Q: What are the target and the starting binder?

A: The target is an HTH merR-type domain-containing protein: MRHTATDLSHHLYRIGELARISGISPRTIDYYTGLGLLSPVKRSGGNYRLYNDETLERIRRIEQLKAQKFTLEEIRDQFSALNKVTPSEHVSRKLADLHTHLSQLEREVKELEPVLEQLKPLQAKRLFQAITPQTAAVVEALLLLLNKSNLM

The starting design is a 75-residue minibinder: QSSDFRYIFRALARIFAFMLRLREKASGGGGSSRLSDRFRELIERIENLAKSGSDDSREAKSEFERAAAALLFGL

Here is the predicted structure of the unmutated complex.
Amino acid sequence: MRHTATDLSHHLYRIGELARISGISPRTIDYYTGLGLLSPVKRSGGNYRLYNDETLERIRRIEQLKAQKFTLEEIRDQFSALNKVTPSEHVSRKLADLHTHLSQLEREVKELEPVLEQLKPLQAKRLFQAITPQTAAVVEALLLLLNKSNLM
Amino acid sequence: QSSDFRYIFRALARIFAFMLRLREKASGGGGSSRLSDRFRELIERIENLAKSGSDDSREAKSEFERAAAALLFGL
């Protein structure tokens, strides 16, 4: 196996490499970086931006949300709420935000579970559509934390 | 910290199970029974992660990503 855990956790990509493995153009990566959706890990002394495996996962998430018709502004707002603090404070903030959002969503689900069988198909469809963005935000936050913390 | 992730996984499994039931209800109760069975199995695996807290995180992450994509993105 070429991809040991150590190699994957420390691998850095130049924009051309990231473009090849992510399947989007270097111009799109620059565009997302300029919008604040992507953050290079550091700049090399030779004027290169370097990105990590977290960036690759973030690109995949952006493309998924675009396929669901979310605007780039909506996607940025979701990511921005997770990145308002310092790196170590960032992880703690993400966990607190995740816990809060998840607790609120779980409470609503618990209130609705007893009446699920009474819902007509259109009501169920509308409710599914209403819950999906909140659940997507929780999933994205969790995947970022799992990738960064390796707690499992 | 690991208790935080156990709570998160347990709560998320409940939310996914509810969303799966909503999707099935929206489809008239029988539309994707094979897909529904796979999601039920995956929810059970997430619940087991919530209990253990030490299962293989790479496989669990991959299964979770597939379940999330399938459920949230209309697969």

Q: Where do they meet?

A: The site is a largely helical surface running from about Leu95 to Leu151 of the target. Hydrophobic residues such as Leu102, Leu116, Phe128, Val139 and Leu142 lie among polar ones such as His99, Glu106 and Glu113. The binder lays its first and third helices against them. All structures and binding outcomes here are computed, not measured. Each mutant is compared with the parent, the best design up to that point.

Q: What do the edits A11R and R23W do?

A: Predicted affinity rises, and this mutant becomes the parent. In the first helix, Arg11 keeps alanine's contacts with the target's Leu102 and Glu106, adding a salt bridge to Glu106 and hydrogen bonds to His99 and Ser103. Trp23 rests on the target's Phe128, as arginine did. The new polar network is a plausible cause, but the two edits cannot be separated.

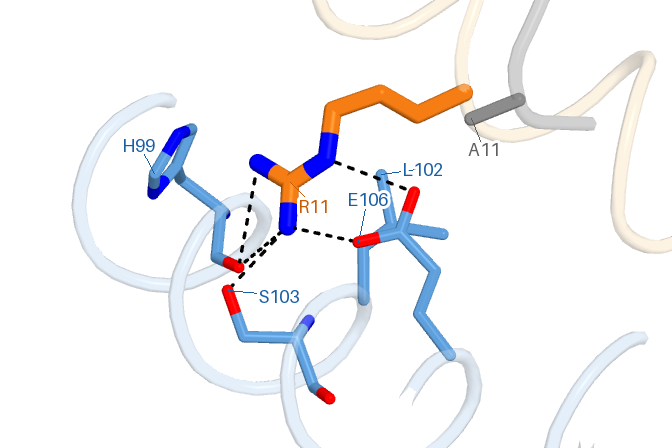
A11R near the target's His99, Ser103 and Glu106, with the old side chain gray, the new one orange and target residues blue. Only one of the repeated predictions is pictured each time, with dashes for its possible hydrogen bonds; a bond that most other predictions lack is treated as absent in the text.

Q: How about F9Q with K61A?

A: The pair is predicted to weaken binding. The binder's Phe9 covers the target's Leu142 and Leu146, whereas glutamine only grazes Leu142. In the third helix, Ala61 touches the target's Leu146 but gives up lysine's hydrogen bond to Asn150. Either loss could matter, and neither edit is kept.

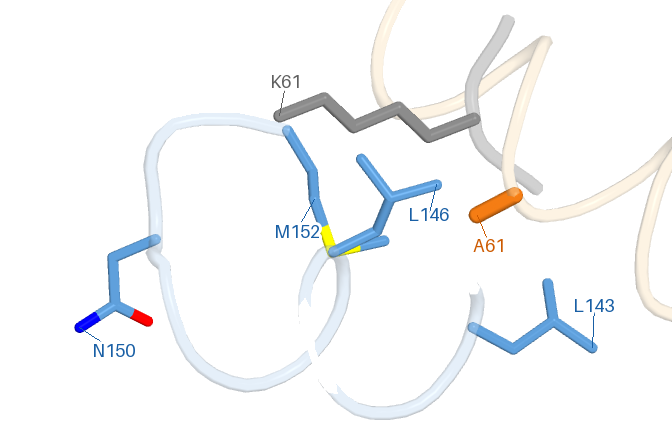
K61A near the target's Leu146 and Asn150.

Q: And M19F?

A: Predicted affinity falls sharply. Midway along the first helix, Met19 fits against the target's Phe128, Ile131, Thr132 and Thr135. Phenylalanine reaches all but Thr132, and the binder's Phe5 and Phe18 also lose contacts. A broad, rigid ring may be too bulky here, so methionine stays.

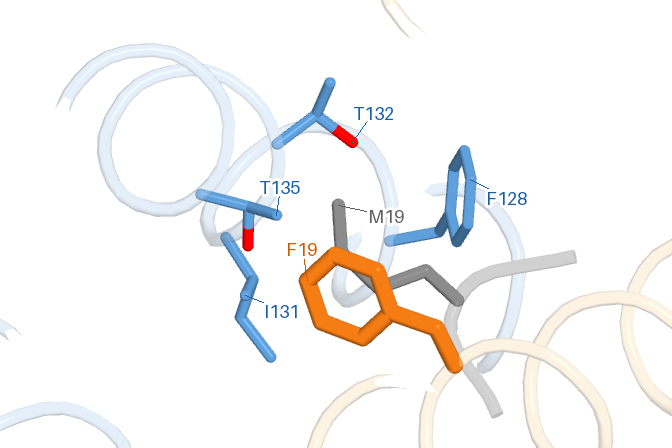
M19F among the target's Phe128, Ile131, Thr132 and Thr135.

Q: What comes of E65R with L75A?

A: Predicted affinity is about the same, and the parent stands. Arg65, in the third helix, keeps glutamate's contact with the target's Leu143 and adds a hydrogen bond to Asn147. At the binder's tail, Ala75 loses leucine's contact with the target's Phe128. The changes may cancel, or both may be minor.

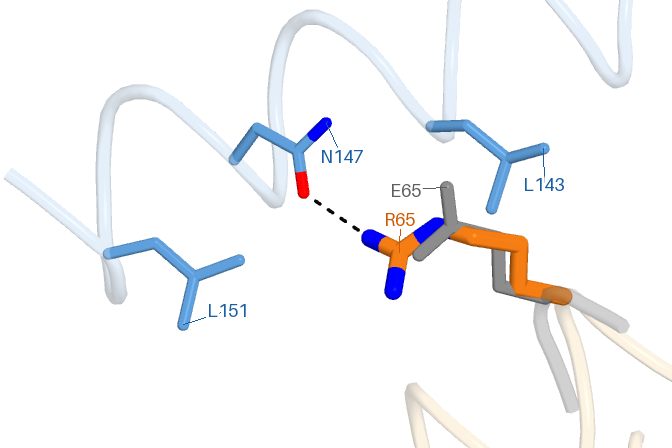
E65R near the target's Leu143 and Asn147, with the old binder laid onto the new pose.

Q: What about L75I?

A: It matches the parent in silico and is not adopted. Isoleucine leans on the target's Phe128 just as leucine does, so this loop position seems to accept either shape.

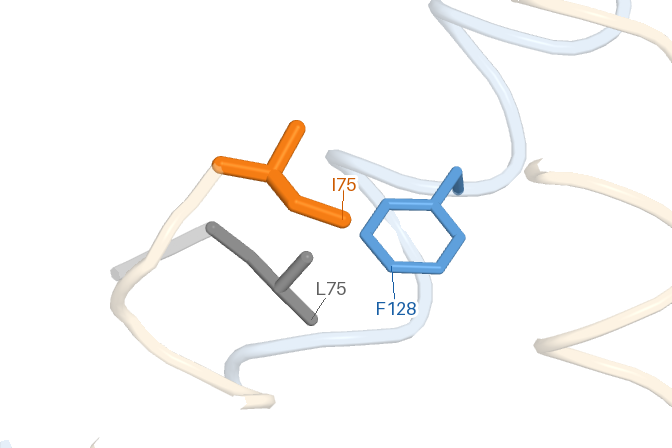
L75I beside the target's Phe128, with the old binder laid onto the new pose.

Q: What does A69R do?

A: This edit is predicted to strengthen binding and is carried forward. Ala69, in the third helix, has no lasting contact with the target, while arginine reaches its Leu143. The hydrocarbon stretch of that long side chain probably supplies useful packing. The binder's Leu35 and Ala68 also gain contacts, with the target's Phe128 and Leu143 respectively.

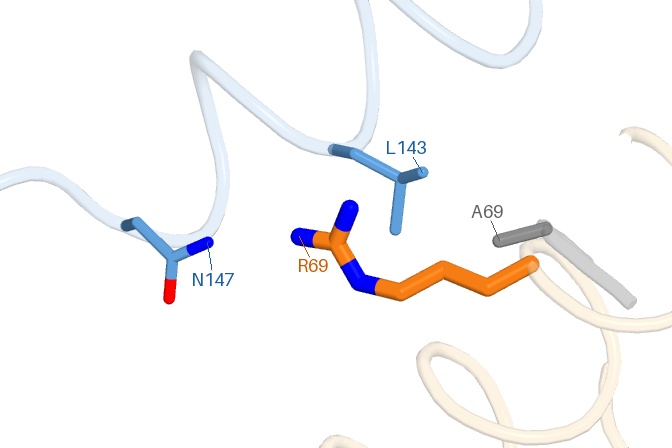
A69R near the target's Leu143 and Asn147.

Q: How does L12W with L22Y fare?

A: It underperforms badly in silico and is discarded. In the parent's first helix, Leu12 touches the target's Leu102, and Leu22 nestles among its Leu116, Ala124, Leu127 and Phe128. The mutant cannot be placed reliably, so its contacts are unknown. Either larger ring might crowd the interface.

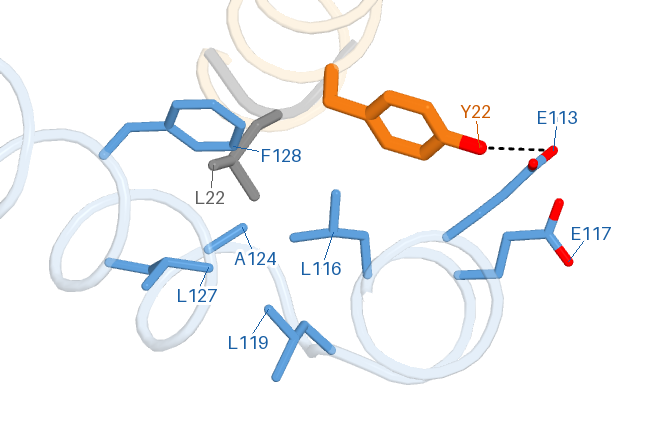
L22Y near the target's Leu116, Ala124, Leu127 and Phe128.

Q: And S2K?

A: Predicted affinity is essentially unchanged, so serine stays. Neither side chain at the start of the first helix engages the target, which likely leaves the added charge little to do.

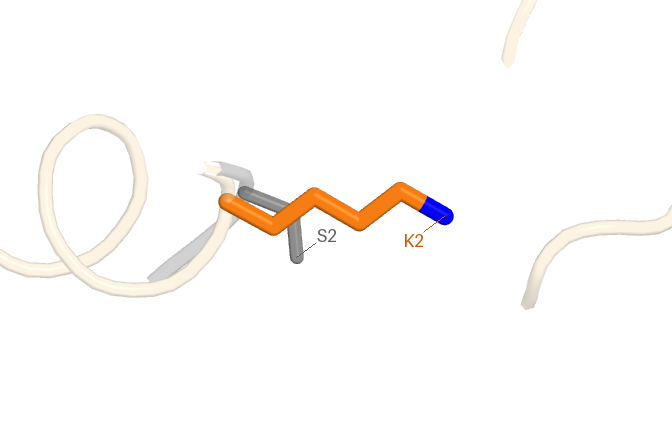
S2K, with no target residue close enough to be drawn.

Q: What happens with F18I?

A: Predicted affinity holds roughly level, and the parent is retained. In the first helix, Phe18 contacts the target's Val109, Leu112 and Glu113. Isoleucine loses only Leu112 of these, while the binder's Arg21 gains a salt bridge to the target's Glu117. An aromatic ring appears dispensable here.

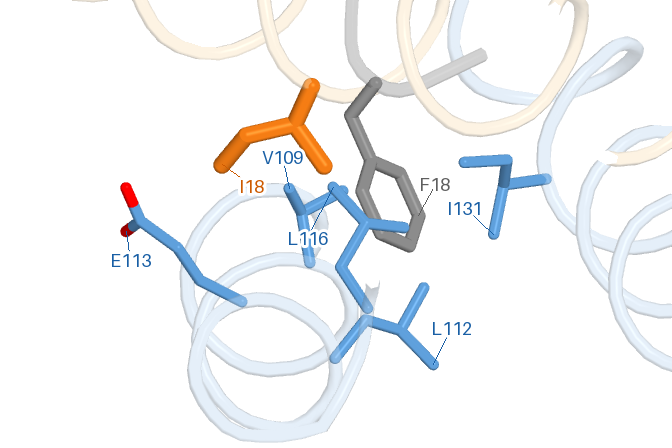
F18I near the target's Val109, Leu112 and Glu113.

Q: Does S62I change anything?

A: It performs much like the parent in silico and is set aside. Neither serine nor isoleucine at this third-helix position makes a persistent contact, so the extra hydrophobic surface apparently goes unused.

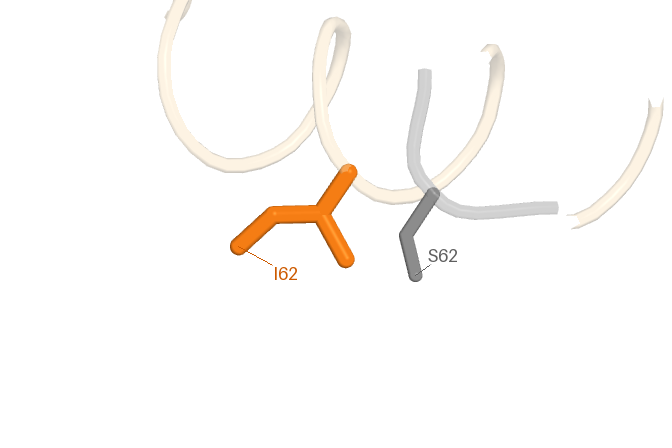
S62I, with no target residue near enough to be shown.

Q: What about the charge reversal R21E?

A: Predicted affinity hardly moves, and arginine stays. Glu21, in the first helix, loses the salt bridge to the target's Glu113 but still lies against Leu116. The bridge may be worth little, or new contacts from the binder's Phe5, Lys25 and Lys61 may compensate.

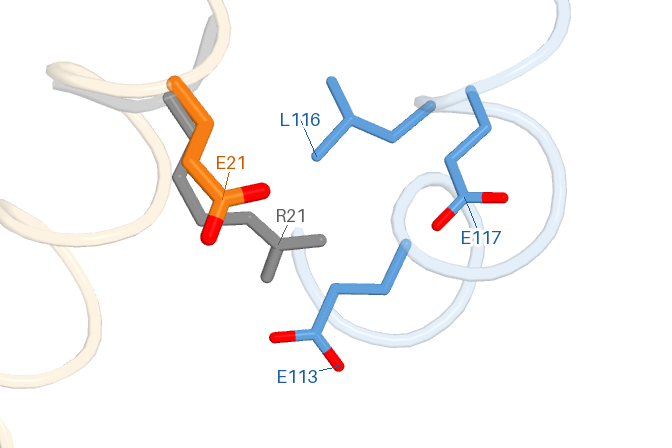
R21E near the target's Glu113, Leu116 and Glu117.

Q: How does L22W with L35G turn out?

A: Predicted affinity is much lower, and both edits are dropped. Trp22 keeps leucine's partners and adds a hydrogen bond to the backbone of the target's Ala124. Gly35, in the second helix, loses contact with the target's Phe128, and the distant binder residues Phe5 and Ile8 come away from its Leu142. Tryptophan may pry at the interface, or glycine may destabilize its helix.

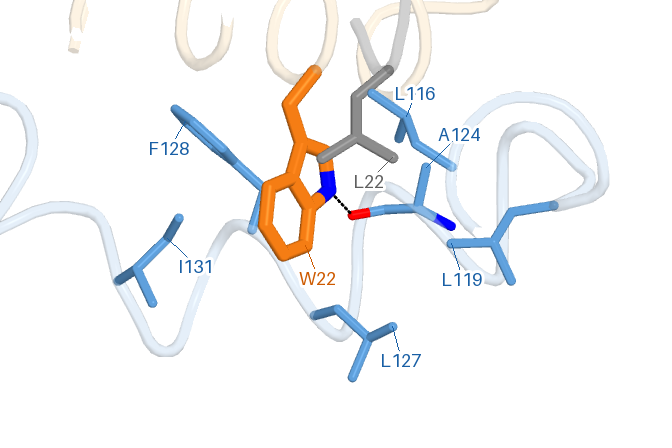
L22W among the target's Leu116, Ala124, Leu127 and Phe128.

Q: And L22R with K61I?

A: Predicted affinity falls steeply, so the parent stands. No dependable pose emerges to explain it. Arginine would bring a charge into Leu22's hydrophobic pocket, which is usually costly, but replacing Lys61, which rests on the target's Leu146, could also contribute.

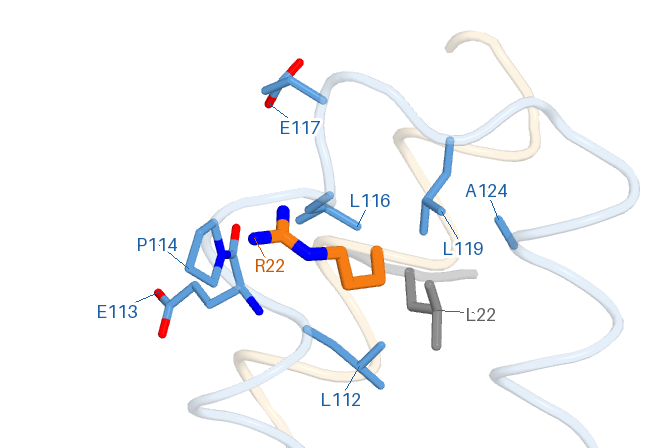
L22R near the target's Leu116, Leu119 and Ala124, with the mutant laid onto the parent's pose.

Q: What do M19I and E65L do?

A: The mutant outperforms the parent in silico and replaces it. Ile19 keeps methionine's contacts with the target's Phe128 and Thr135, though not Ile131 or Thr132. Leu65 spreads across the target's Val139, Leu142 and Leu143, where glutamate touched only Leu143. The binder's Arg21 and Arg69 gain salt bridges to the target's Glu117 and Glu140, respectively. Leucine suits that hydrophobic patch, but neither edit is tested alone.

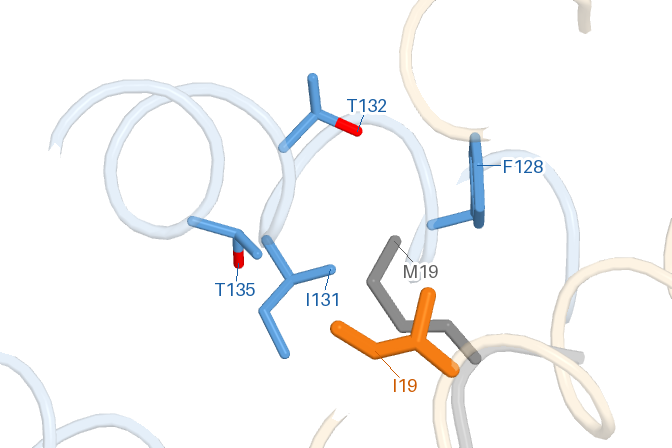
M19I among the target's Phe128, Ile131, Thr132 and Thr135.

Q: What is the effect of F16Y?

A: It is predicted to weaken binding greatly and is not kept. In the first helix, Tyr16 retains phenylalanine's contacts with the target's Thr135 and Val139 and adds a hydrogen bond to the Thr135 backbone. However, the binder shifts, and its Leu65 loses the target's Val139, among other contacts. The hydroxyl probably cannot fit without disturbing the surrounding packing.

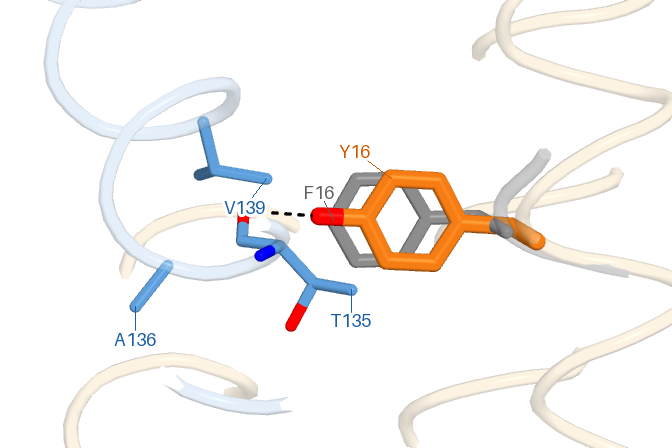
F16Y near the target's Thr135 and Val139, with the old binder laid onto the new pose.

Q: How about F18Y with R21Y?

A: Predicted affinity is far lower, and both edits are rejected. Tyr18 forms a hydrogen bond to the target's Glu113 but loses phenylalanine's contacts with Leu112 and Leu116. Tyr21 loses touch with the target, giving up arginine's salt bridges to Glu113 and Glu117. The pose moves as well. Since F18I and R21E are each tolerated in an earlier parent, the tyrosines' bulk or hydroxyls may matter more than the lost contacts.

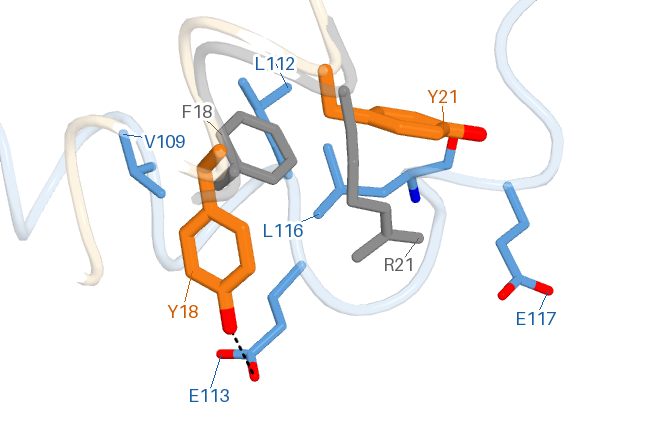
F18Y and R21Y near the target's Val109, Leu112, Glu113, Leu116 and Glu117.

Q: What about L22F with S62I?

A: This mutant underperforms by a wide margin in silico and is not adopted. Phe22 extends leucine's reach to the target's Leu112, Leu119 and Ile131, and Ile62 meets its Leu143 and Leu146, where serine only brushed Leu146. Yet the binder's Leu12 loses the target's Leu102 and Val138. S62I is neutral in an earlier parent, which points to crowding by the ring, although position 62 now touches the target and could share the blame.

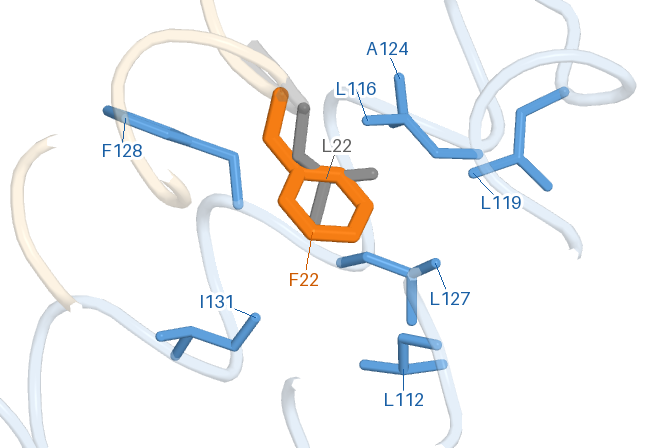
L22F among the target's Leu112, Leu116, Leu119, Ala124, Leu127, Phe128 and Ile131.

Q: And I8V with L22E?

A: Predicted affinity falls a long way, so the parent stays. The mutant has no trustworthy pose. Valine would shorten Ile8, a first-helix residue touching the target's His99, Leu102 and Leu142, and glutamate would put a charge in Leu22's pocket. The charge seems the likelier problem, though the pair leaves that open.

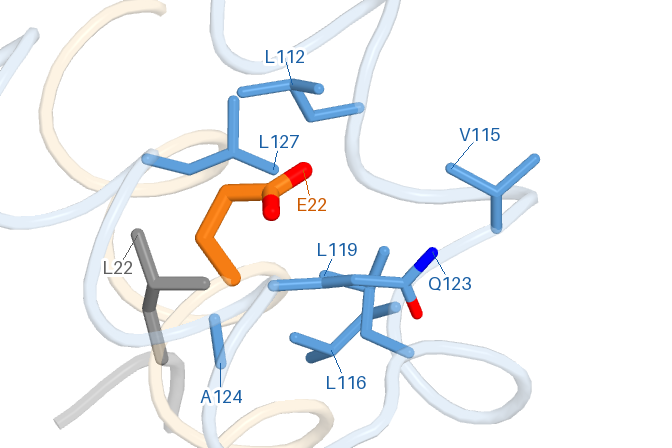
L22E near the target's Leu116, Ala124 and Leu127, with the mutant laid onto the parent's pose.

Q: Which design is best overall?

A: The one carrying A11R, M19I, R23W, E65L and A69R. Its modelled interface is confident, and its predicted affinity is much higher than the starting design's.

Its sequence is: QSSDFRYIFRRLARIFAFILRLWEKASGGGGSSRLSDRFRELIERIENLAKSGSDDSREAKSEFLRAARALLFGL

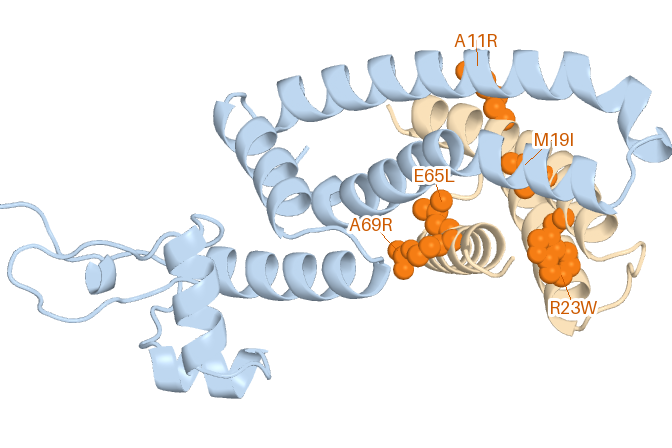
The final complex, with the target pale blue, the binder pale orange and side chains that differ from the start as orange spheres.

Q: What does this target want from a binder?

A: The predictions favor a closely fitted hydrophobic stripe along the first helix. The binder's Phe5, Ile8, Phe9 and Leu12 cover the target around Leu102 and Leu142, Phe16 meets Thr135 and Val139, and Ile19, Leu22 and Trp23 gather around Phe128. Position 18 takes phenylalanine or isoleucine, while position 19 does better with methionine or isoleucine than with phenylalanine.

At the edges, they favor Arg11 facing the target's His99, Ser103 and Glu106, and Arg69 reaching its Leu143 and Glu140, with Leu65 on the neighboring hydrophobic patch. Of these, only Arg69 shows a benefit on its own. Binder positions 2 and 75 appear tolerant.

They disfavor a hydroxyl at position 16, tyrosines together at 18 and 21, and rings or charges at 22, although every replacement of Leu22 comes with a second edit. Within the hydrophobic stripe, fit appears to matter more than extra contacts or hydrogen bonds.